An antibody Fv against 30S ribosomal protein S14

A helical tryptophan marked the site on the target, 30S ribosomal protein S14 from Bifidobacterium callimiconis (possibly one domain of it). Structures and the effects of mutations were all computed, and none was measured.

Target: MTWEKSNEEYQNTVSTFPFTLRNGDSFPNNMSDDGGKSTLYAEGWGQDQAYFYWECSTERYILDNHQTDSAGTQEALNDLRKMTETNWYKTYIEDPDNNFVNDVITPAGLGDVSMLQEFYQSDCIWYRKINNIN

Starting Fv: VH: EVQLLESGGGLVQPGGSLRLSCAASGFTLRSYSMSWVRQAPGKGLEWVSAIQHRRKPKYYADSVKGRFTISRDNSKNTLYLQMNSLRAEDTAVYYCARLEITPDGIKPLWGRGTLVTVSS VL: QSVLTQPPSVSAAPGQKVTISCSGSSSNIGSGDVSWYQQLPGTAPKLLIYDNNKRPSGIPDRFSGSKSGTSATLGITGLQTGDEADYYCGTLLHSLLVWVFGGGTKLTVL

Modelled complex:
């Protein structure tokens, strides 16, 4: 699909998004154009952009607050678990062994955020760029 | 020490198949997007395929679509390129690359390459 | 046929400055981050510049990069004979991981 069709997919996903952003964040009006507007995009790319932006907002909250806000951290981790149960995750994310729960969420709930930090570094470049985070 | 080591290259006849491996050491392969890039003798660099961290979709250059398959095995920390229906124009050194995403941009790390020769 | 256009060769004397151009379009350079690679004879490419103008650790500051619109430039000052190599520009399209390269420029240091 074109960038424009993929962006429509993004906007539709945002308009019905089932989870709350954190940190005072808001969804951008448009998905990233870093891939260019004359390039074709895979089906589901717009959904991925919405869900990854939300995931990055949630991961940032956990990374910033897990030592000082235990209740908020556990609520955020519970929302990440719910994310893995969505039709989006089952359709577009390759995680047959449930590694995100087992290796990222569960250890973070026990205070080890090292793998969550790695995922945040890998997945959240656009999120950090939009929010002016280094 | 972070390293990528390609293997599985060799001489193969047109129409044949070959599987390249890229063994990662010093980092967890599943945490990164990965790519294959090739270079024909005396020619420039040509992107071949990419696999994203976490996402199911795989990406291929038009020249290899339907013939090549990128995959990874996280338990072996290894990236693969299955090459089928090989042609003479597929003769090249094949590099794997790790795509490190940083706040400052994407930093590719190149492997050492493995030579594939498609010849009768 | 490279998607990005580079001059096939450039040359300069030791100690001089050289620039290498890379021309593309709004769908590649205009939309993506530009990187530059040095390839010494018989070796793998080495990252020289990323994110248009950033140097990885170990790359001296006599290498510089810039991007304007749909074009990018690699600058090399204080040329040394060890800089004789092939130089490639590339742009990585973040959302698709499509990597687009120039045809390469052979730098000769005379």
């Amino acid at each position: 699909m074109t960038w424009e069709k993929s962006n429509e997919e993004y906007q539709n996903t945002v308009s019905t998004f089932p989870f709350t952003l954190r940190n005072g964040d808001s969804f951008p009006n448009n998905m990233s154009d870093d891939g260019g507007k004359s390039t074709l995009y895979a089906e589901g790319w717009g959904q991925d952009q919405a869900y990854f932006y939300w995931e990055c907002s949630t991961e940032r909250y956990i990374l910033d607050n897990h030592q000082t806000d235990s209740a908020g951290t556990q609520e955020a981790l519970n929302d990440l678990r719910k994310m893995t149960e969505t039709n989006w995750y089952k359709t577009y994310i390759e995680d047959p062994d449930n590694n995100f729960v087992n290796d990222v969420i569960t250890p973070a709930g026990l205070g080890d955020v090292s793998m969550l930090q790695e995922f945040y570094q890998s997945d959240c470049i656009w999120y950090r760029k939009i929010n002016n985070i280094n | 020490e972070v390293q990528l080591l390609e293997s599985g290259g060799g001489l193969v006849q047109p129409g044949g198949s070959l599987r390249l491996s890229c063994a990662a050491s010093g980092f967890t392969l599943r945490s990164y997007s990965m790519s294959w890039v090739r270079q024909a003798p005396g020619k420039g660099l040509e992107w071949v395929s990419a696999i994203q961290h976490r996402r199911k979709p795989k990406y291929y250059a038009d020249s290899v679509k339907g013939r090549f398959t990128i995959s990874r095995d996280n338990s072996k920390n290894t990236l693969y390129l299955q090459m089928n229906s090989l042609r003479a124009e597929d003769t090249a050194v094949y590099y794997c690359a790790r795509l490190e995403i940083t706040p400052d941009g994407i930093k590719p790390l190149w492997g050492r390459g493995t030579l594939v020769t498609v010849s009768s | 046929q490279s998607v990005l256009t580079q001059p096939p060769s450039v040359s300069a004397a030791p100690g001089q400055k050289v620039t290498i151009s890379c021309s593309g379009s709004s769908s590649n350079i205009g939309s993506g981050d530009v990187s530059w690679y040095q390839q010494l004879p018989g070796t793998a490419p080495k990252l020289l510049i990323y994110d248009n103008n950033k140097r990885p650790s170990g790359i001296p500051d006599r290498f510089s990069g810039s991007k304007s619109g749909t074009s990018a430039t690699l600058g090399i000052t204080g040329l040394q004979t060890g800089d004789e190599a092939d130089y490639y520009c590339g742009t990585l399209l973040h959302s698709l991981l499509v990597w687009v390269f120039g045809g390469g420029t052979k730098l000769t240091v005379l």

Numbering runs sequentially along each chain. Antibody residues carry VH or VL, and unprefixed residues are the target's. At the start, the tryptophan, Trp45, lay against VH Arg55 and VL Ser95. Each step mutated the template, the best design up to that point.

Step 1. VH Arg54Tyr replaced a CDR-H2 arginine that lay against Phe52, Phe100 and Phe119, formed salt bridges with Glu55 and Asp123, and made a backbone hydrogen bond with Glu94. My read was a large predicted loss in affinity. No reliable pose emerged. Tyrosine could suit the aromatic rings, but presumably left the acids without a countercharge.

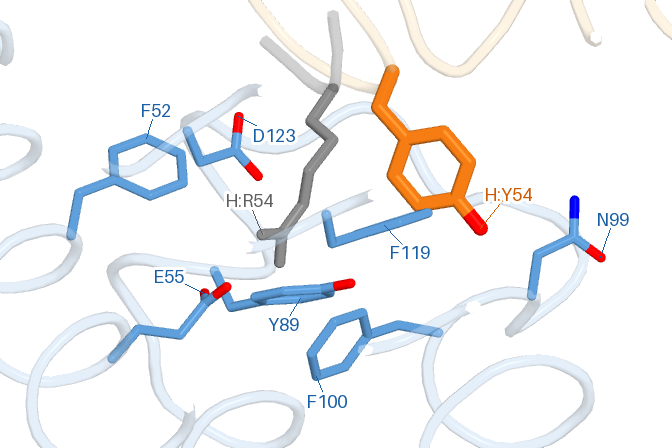
VH Arg54Tyr laid onto the earlier pose near Phe52, Glu55 and Asp123, with the old side chain gray, the new one orange and target residues blue. Each close-up shows one of several predicted models, with close polar atoms joined by dashes; the description keeps to bonds found in a majority of the models.

Step 2. VH Arg54Gln and VH Arg55Asn changed that arginine and its neighbor, which rested on Trp45 and paired with Asp48. In short, binding was expected to be far worse. The Fv could not be placed with confidence. Removing both charges from an acidic patch was the likely cause, though their shares were unresolved.

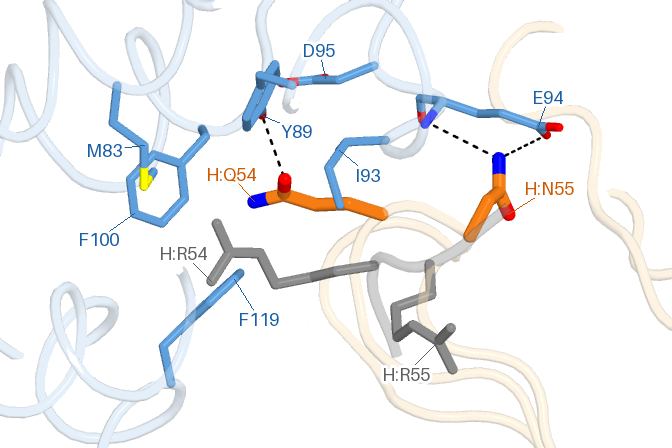
VH Arg54Gln and VH Arg55Asn with Tyr89, Glu94, Phe100 and Phe119.

Step 3. VH Ser31Thr changed a CDR-H1 serine that grazed Glu118, Phe119 and Ser122, and VL His94Phe changed a CDR-L3 histidine lying against Asp34. The pair was a predicted improvement and became the template. VH Thr31 stayed peripheral, while VL Phe94 settled against Gly35 and Trp45. Aromatic packing may have helped, but neither mutation was tested alone.

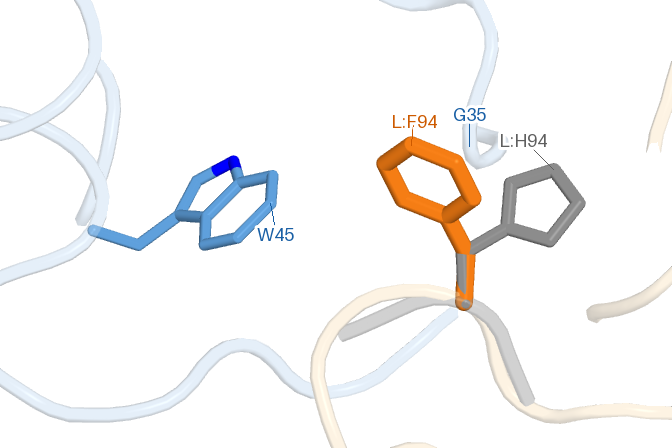
VL His94Phe with Gly35 and Trp45, the old binder laid onto the new pose.

Step 4. VH Lys56Thr shortened a CDR-H2 lysine that ran along Thr91, Tyr92, Ile93 and Glu94 and hydrogen-bonded to the backbones of Lys90 and Tyr92. The computed verdict was strongly destabilizing for binding. Threonine made hydrogen bonds to the Tyr92 and Glu94 backbones, but lost the packing and the bond to Lys90. Lysine's reach probably mattered.

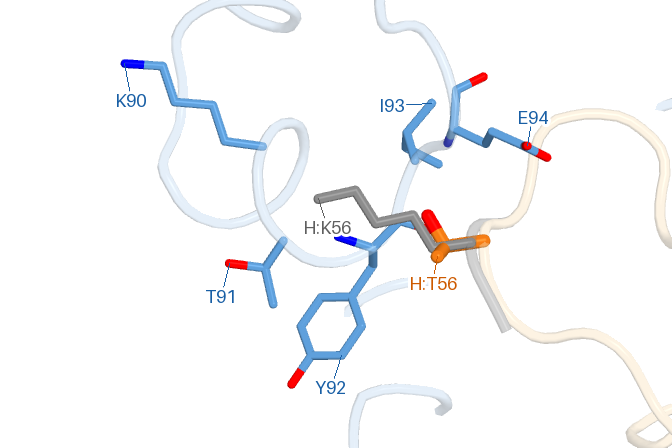
VH Lys56Thr with the target stretch from Lys90 to Glu94.

Step 5. VH Arg54Gln, now alone, removed the arginine linking Glu55 and Asp123 among the phenylalanines. I read the prediction as a large drop in affinity. No dependable pose was found. Glutamine can donate hydrogen bonds, but apparently was too short or too neutral for this pocket.

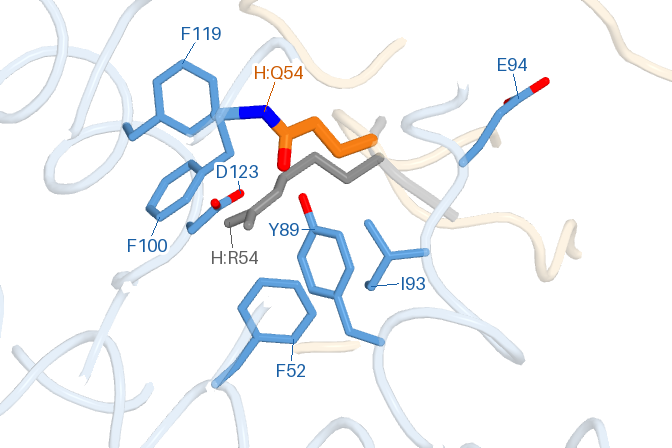
VH Arg54Gln with Phe52, Phe100, Phe119 and Asp123.

Step 6. VH Arg54Tyr was tried on the current template, where the arginine held the same salt bridges and aromatic contacts. The short version was much worse predicted binding. The pose was again uncertain, suggesting that the step 3 mutations could not compensate for losing arginine.

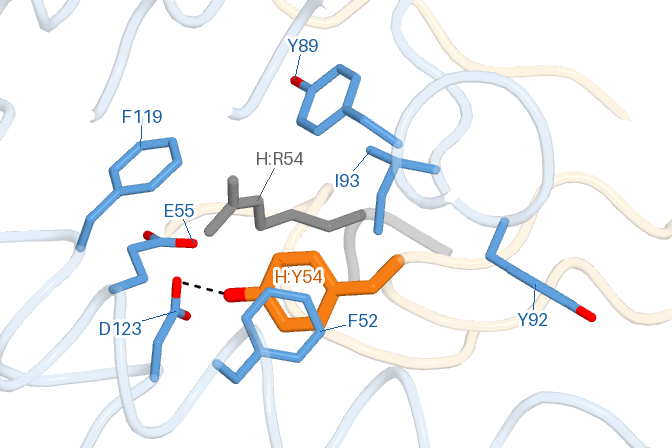
VH Arg54Tyr with Phe52, Glu55, Phe119 and Asp123.

Step 7. VH Pro57Ile replaced a CDR-H2 proline that only brushed Tyr92. This was a modelled improvement and was carried forward. Isoleucine packed against Gly44, Trp45 and Tyr92, while VH Arg55 gained contact with Phe52 and VL Leu96 with Tyr41. The branched hydrocarbon probably covered aromatic surface that proline could not reach.

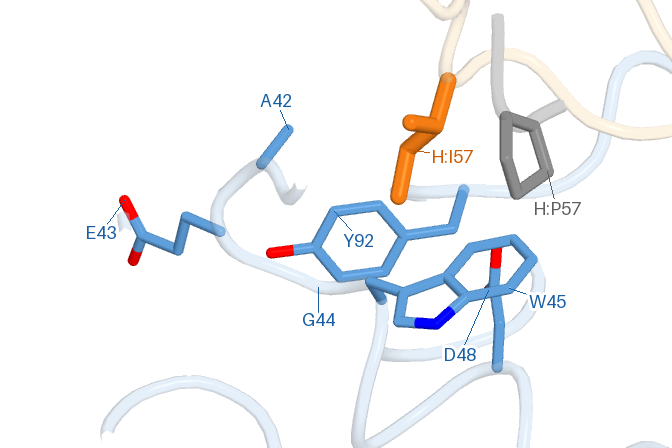
VH Pro57Ile with Gly44, Trp45 and Tyr92, the old binder laid onto the new pose.

Step 8. VH Pro103Asp changed a CDR-H3 proline with no consistent target contact. The verdict, as computed, was destabilizing for binding. Aspartate only skimmed Ile125, and VH Arg55 left Phe52. An unpaired charge or a looser loop might have been responsible, but the contacts did not settle it.

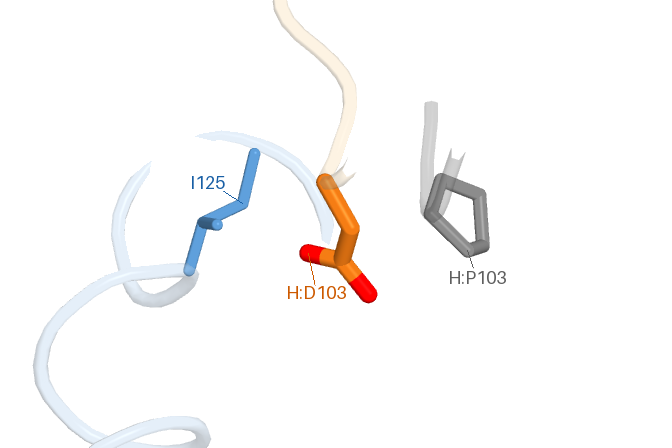
VH Pro103Asp with Ile125, the old binder laid onto the new pose.

Step 9. VH Arg54Lys altered the arginine between Glu55 and Asp123, and VL Ser27Asn altered a CDR-L1 serine hydrogen-bonded to Asp33. My reading was a large expected loss in affinity. No credible pose remained. Lysine kept the charge but lacked the flat guanidinium group that can span acids and lie against rings. That was a plausible cause, although the VL mutation could have contributed.

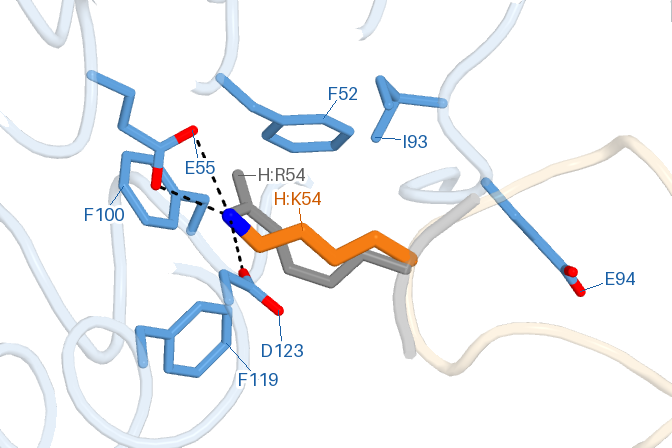
VH Arg54Lys with Phe52, Glu55, Phe119 and Asp123.

Step 10. VH Ser33Thr changed a CDR-H1 serine with no lasting target contact, and VL Leu93Ser changed a CDR-L3 leucine against Asp34. Put briefly, predicted binding was better, and this became the template. VH Thr33 stayed off the target, and VL Ser93 still touched Asp34. VL Ser95 gained a hydrogen bond to Asp34, VL Asp51 a salt bridge with Lys129, and VH Pro103 contact with Gln121. A small polar residue may have suited the acidic loop better, but the mutations were not separated.

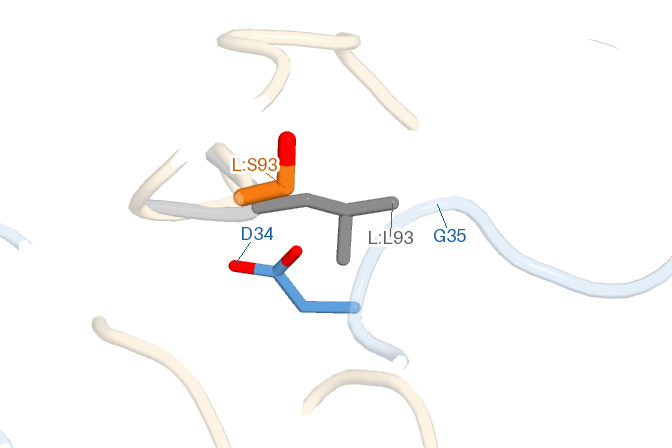
VL Leu93Ser with Asp34 and Gly35.

Step 11. VH Ile101Leu and VH Pro103Asp both fell in CDR-H3. The isoleucine lay against Ser122 and Ile125 with its backbone hydrogen-bonded to Gln121, which the proline also touched. The pair was a predicted wash and was not kept. Leucine retained only Ser122, while aspartate paired with Arg128 and touched Asn134. Losses elsewhere, including the salt bridge from VL Asp33 to Lys129, may have offset the new charge pair.

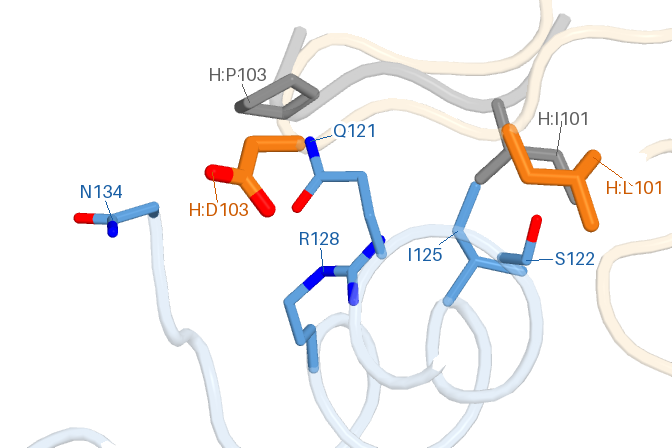
VH Ile101Leu and VH Pro103Asp with Gln121, Ser122, Ile125 and Arg128.

Step 12. VH Ile101Leu was combined with VH Asp104Gly, changing the isoleucine on Ser122 and Ile125 and a CDR-H3 aspartate that made no regular target contact. The modelled verdict was strongly destabilizing for binding. Leucine kept only Ile125, and glycine made no steady contact. Despite salt bridges gained elsewhere, VH Ile57 lost Gly44 and Trp45. A more flexible loop might have shifted the whole Fv.

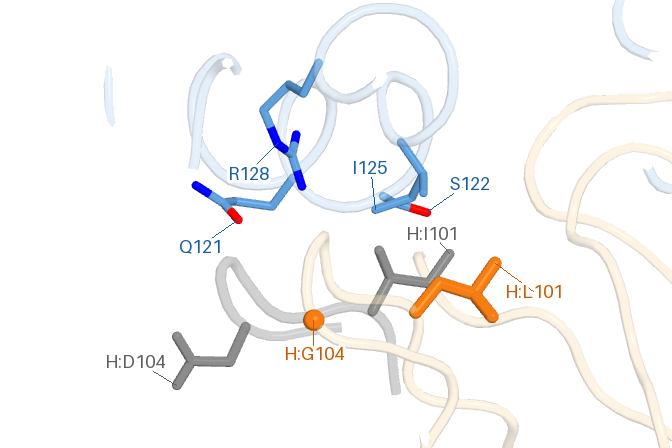
VH Ile101Leu and VH Asp104Gly with Gln121, Ser122, Ile125 and Arg128.

Step 13. VH Pro103Asp and VL Ser93Thr changed the proline on Gln121 and the serine on Asp34. I read this as a predicted loss in affinity. Threonine added a hydrogen bond to Asp34, but aspartate hardly met Gln121, and VL Asp51 lost its salt bridge with Lys129. As in step 8, the aspartate found no charged partner, a possible but unisolated cause.

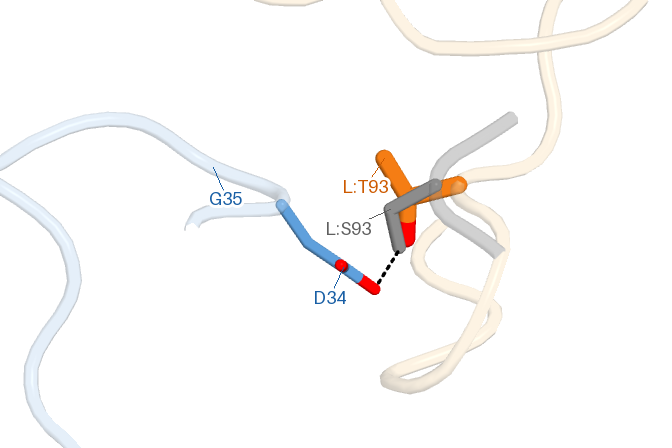
VL Ser93Thr with Asp34 and Gly35.

Step 14. VH Arg55Asn and VL Phe94Leu replaced the arginine on Trp45 and Phe52 and the phenylalanine, which by now lay against Ile125, Trp126 and Lys129. In brief, binding was expected to be far worse. The model offered no trustworthy pose. Both mutations removed large, flat groups beside tryptophans, so either or both could have been responsible.

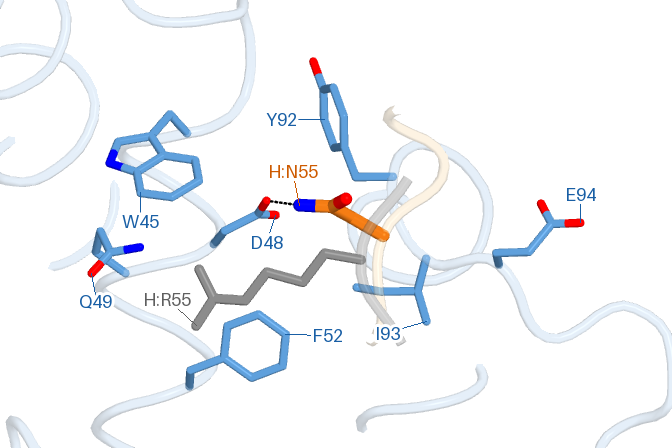
VH Arg55Asn with Trp45, Asp48 and Phe52.

Step 15. VH Ile101Leu alone changed the isoleucine that contacted Gln121, Ser122 and Ile125. It was computed to be a wash, and the template stayed. Leucine kept the Ser122 and Ile125 packing without the Gln121 hydrogen bond. Either isomer seemed adequate, which pointed to VH Asp104Gly, alone or in combination, for the loss in step 12.

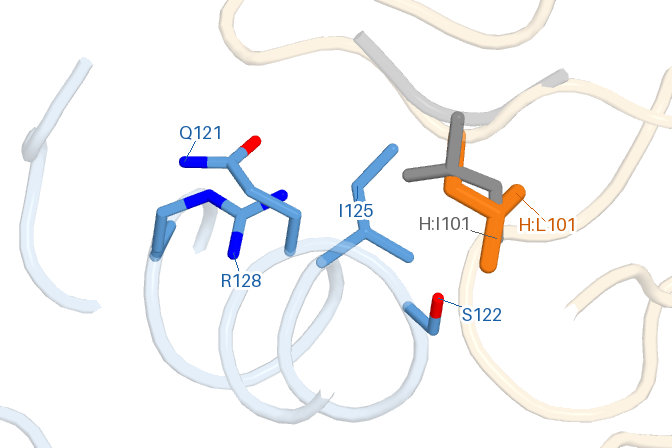
VH Ile101Leu with Gln121, Ser122 and Ile125.

Step 16. VH Ile101Leu and VH Thr102Lys changed that isoleucine and the adjacent threonine, which lightly touched Gln121 and Arg128. The predicted verdict was neutral for binding, and neither was retained. Leucine rested on Ser122, and lysine only grazed Arg128, probably too distant to matter much.

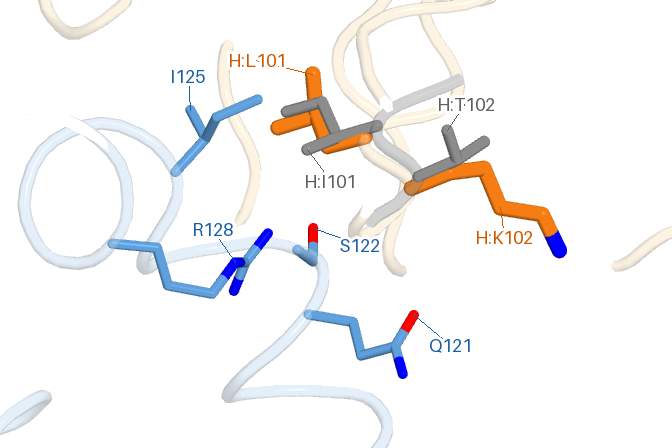
VH Ile101Leu and VH Thr102Lys with Gln121, Ser122, Ile125 and Arg128.

Step 17. VH Glu100Tyr replaced a CDR-H3 glutamate with no persistent target contact. My read was no real difference in predicted affinity, so the template stood. Tyrosine just reached Gln121, and VL Leu96 lost Leu40. The ring apparently found little surface to cover.

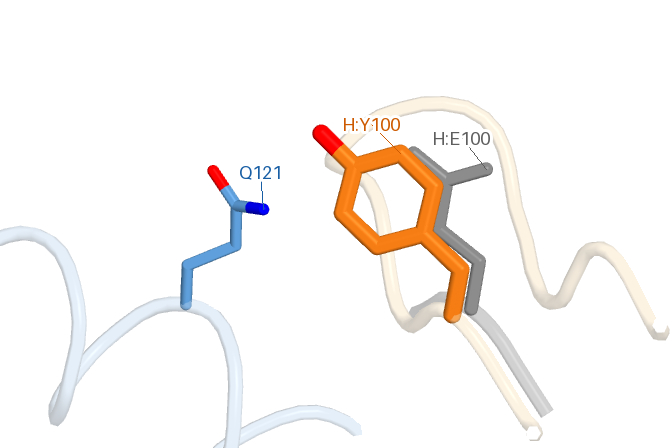
VH Glu100Tyr with Gln121.

The best design was the step 10 template, carrying VH Ser31Thr, VH Ser33Thr, VH Pro57Ile, VL Leu93Ser and VL His94Phe. It was predicted to bind far better than the starting Fv, with a confidently modelled interface.

Final Fv: VH: EVQLLESGGGLVQPGGSLRLSCAASGFTLRTYTMSWVRQAPGKGLEWVSAIQHRRKIKYYADSVKGRFTISRDNSKNTLYLQMNSLRAEDTAVYYCARLEITPDGIKPLWGRGTLVTVSS VL: QSVLTQPPSVSAAPGQKVTISCSGSSSNIGSGDVSWYQQLPGTAPKLLIYDNNKRPSGIPDRFSGSKSGTSATLGITGLQTGDEADYYCGTLSFSLLVWVFGGGTKLTVL

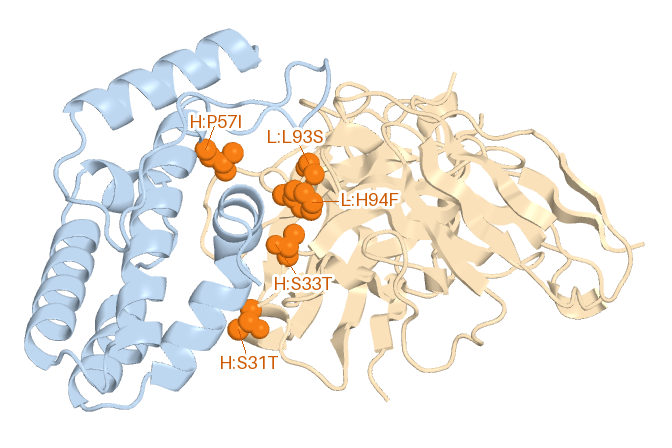
The final complex, with the target pale blue, the Fv pale orange and the side chains that differ from the start as orange spheres.

The predictions favored an interface built on CDR-H2. VH 54 called for arginine, pairing with Glu55 and Asp123 amid Phe52, Phe100 and Phe119. VH 56 favored a long lysine reaching the Lys90 backbone, and VH 57 a hydrophobic isoleucine against Trp45 and Tyr92. With less certainty, since they never changed alone, the predictions supported arginine at VH 55, phenylalanine at VL 94 and serine at VL 93 beside Asp34. The final model also paired VL Asp33 and VL Asp51 with Lys129.

CDR-H3 accepted either isoleucine or leucine at VH 101, and the changes at VH 100 and VH 102 made little predicted difference. The predictions argued against replacing VH Arg54, shortening VH Lys56 or putting aspartate at VH 103, and more tentatively against glycine at VH 104.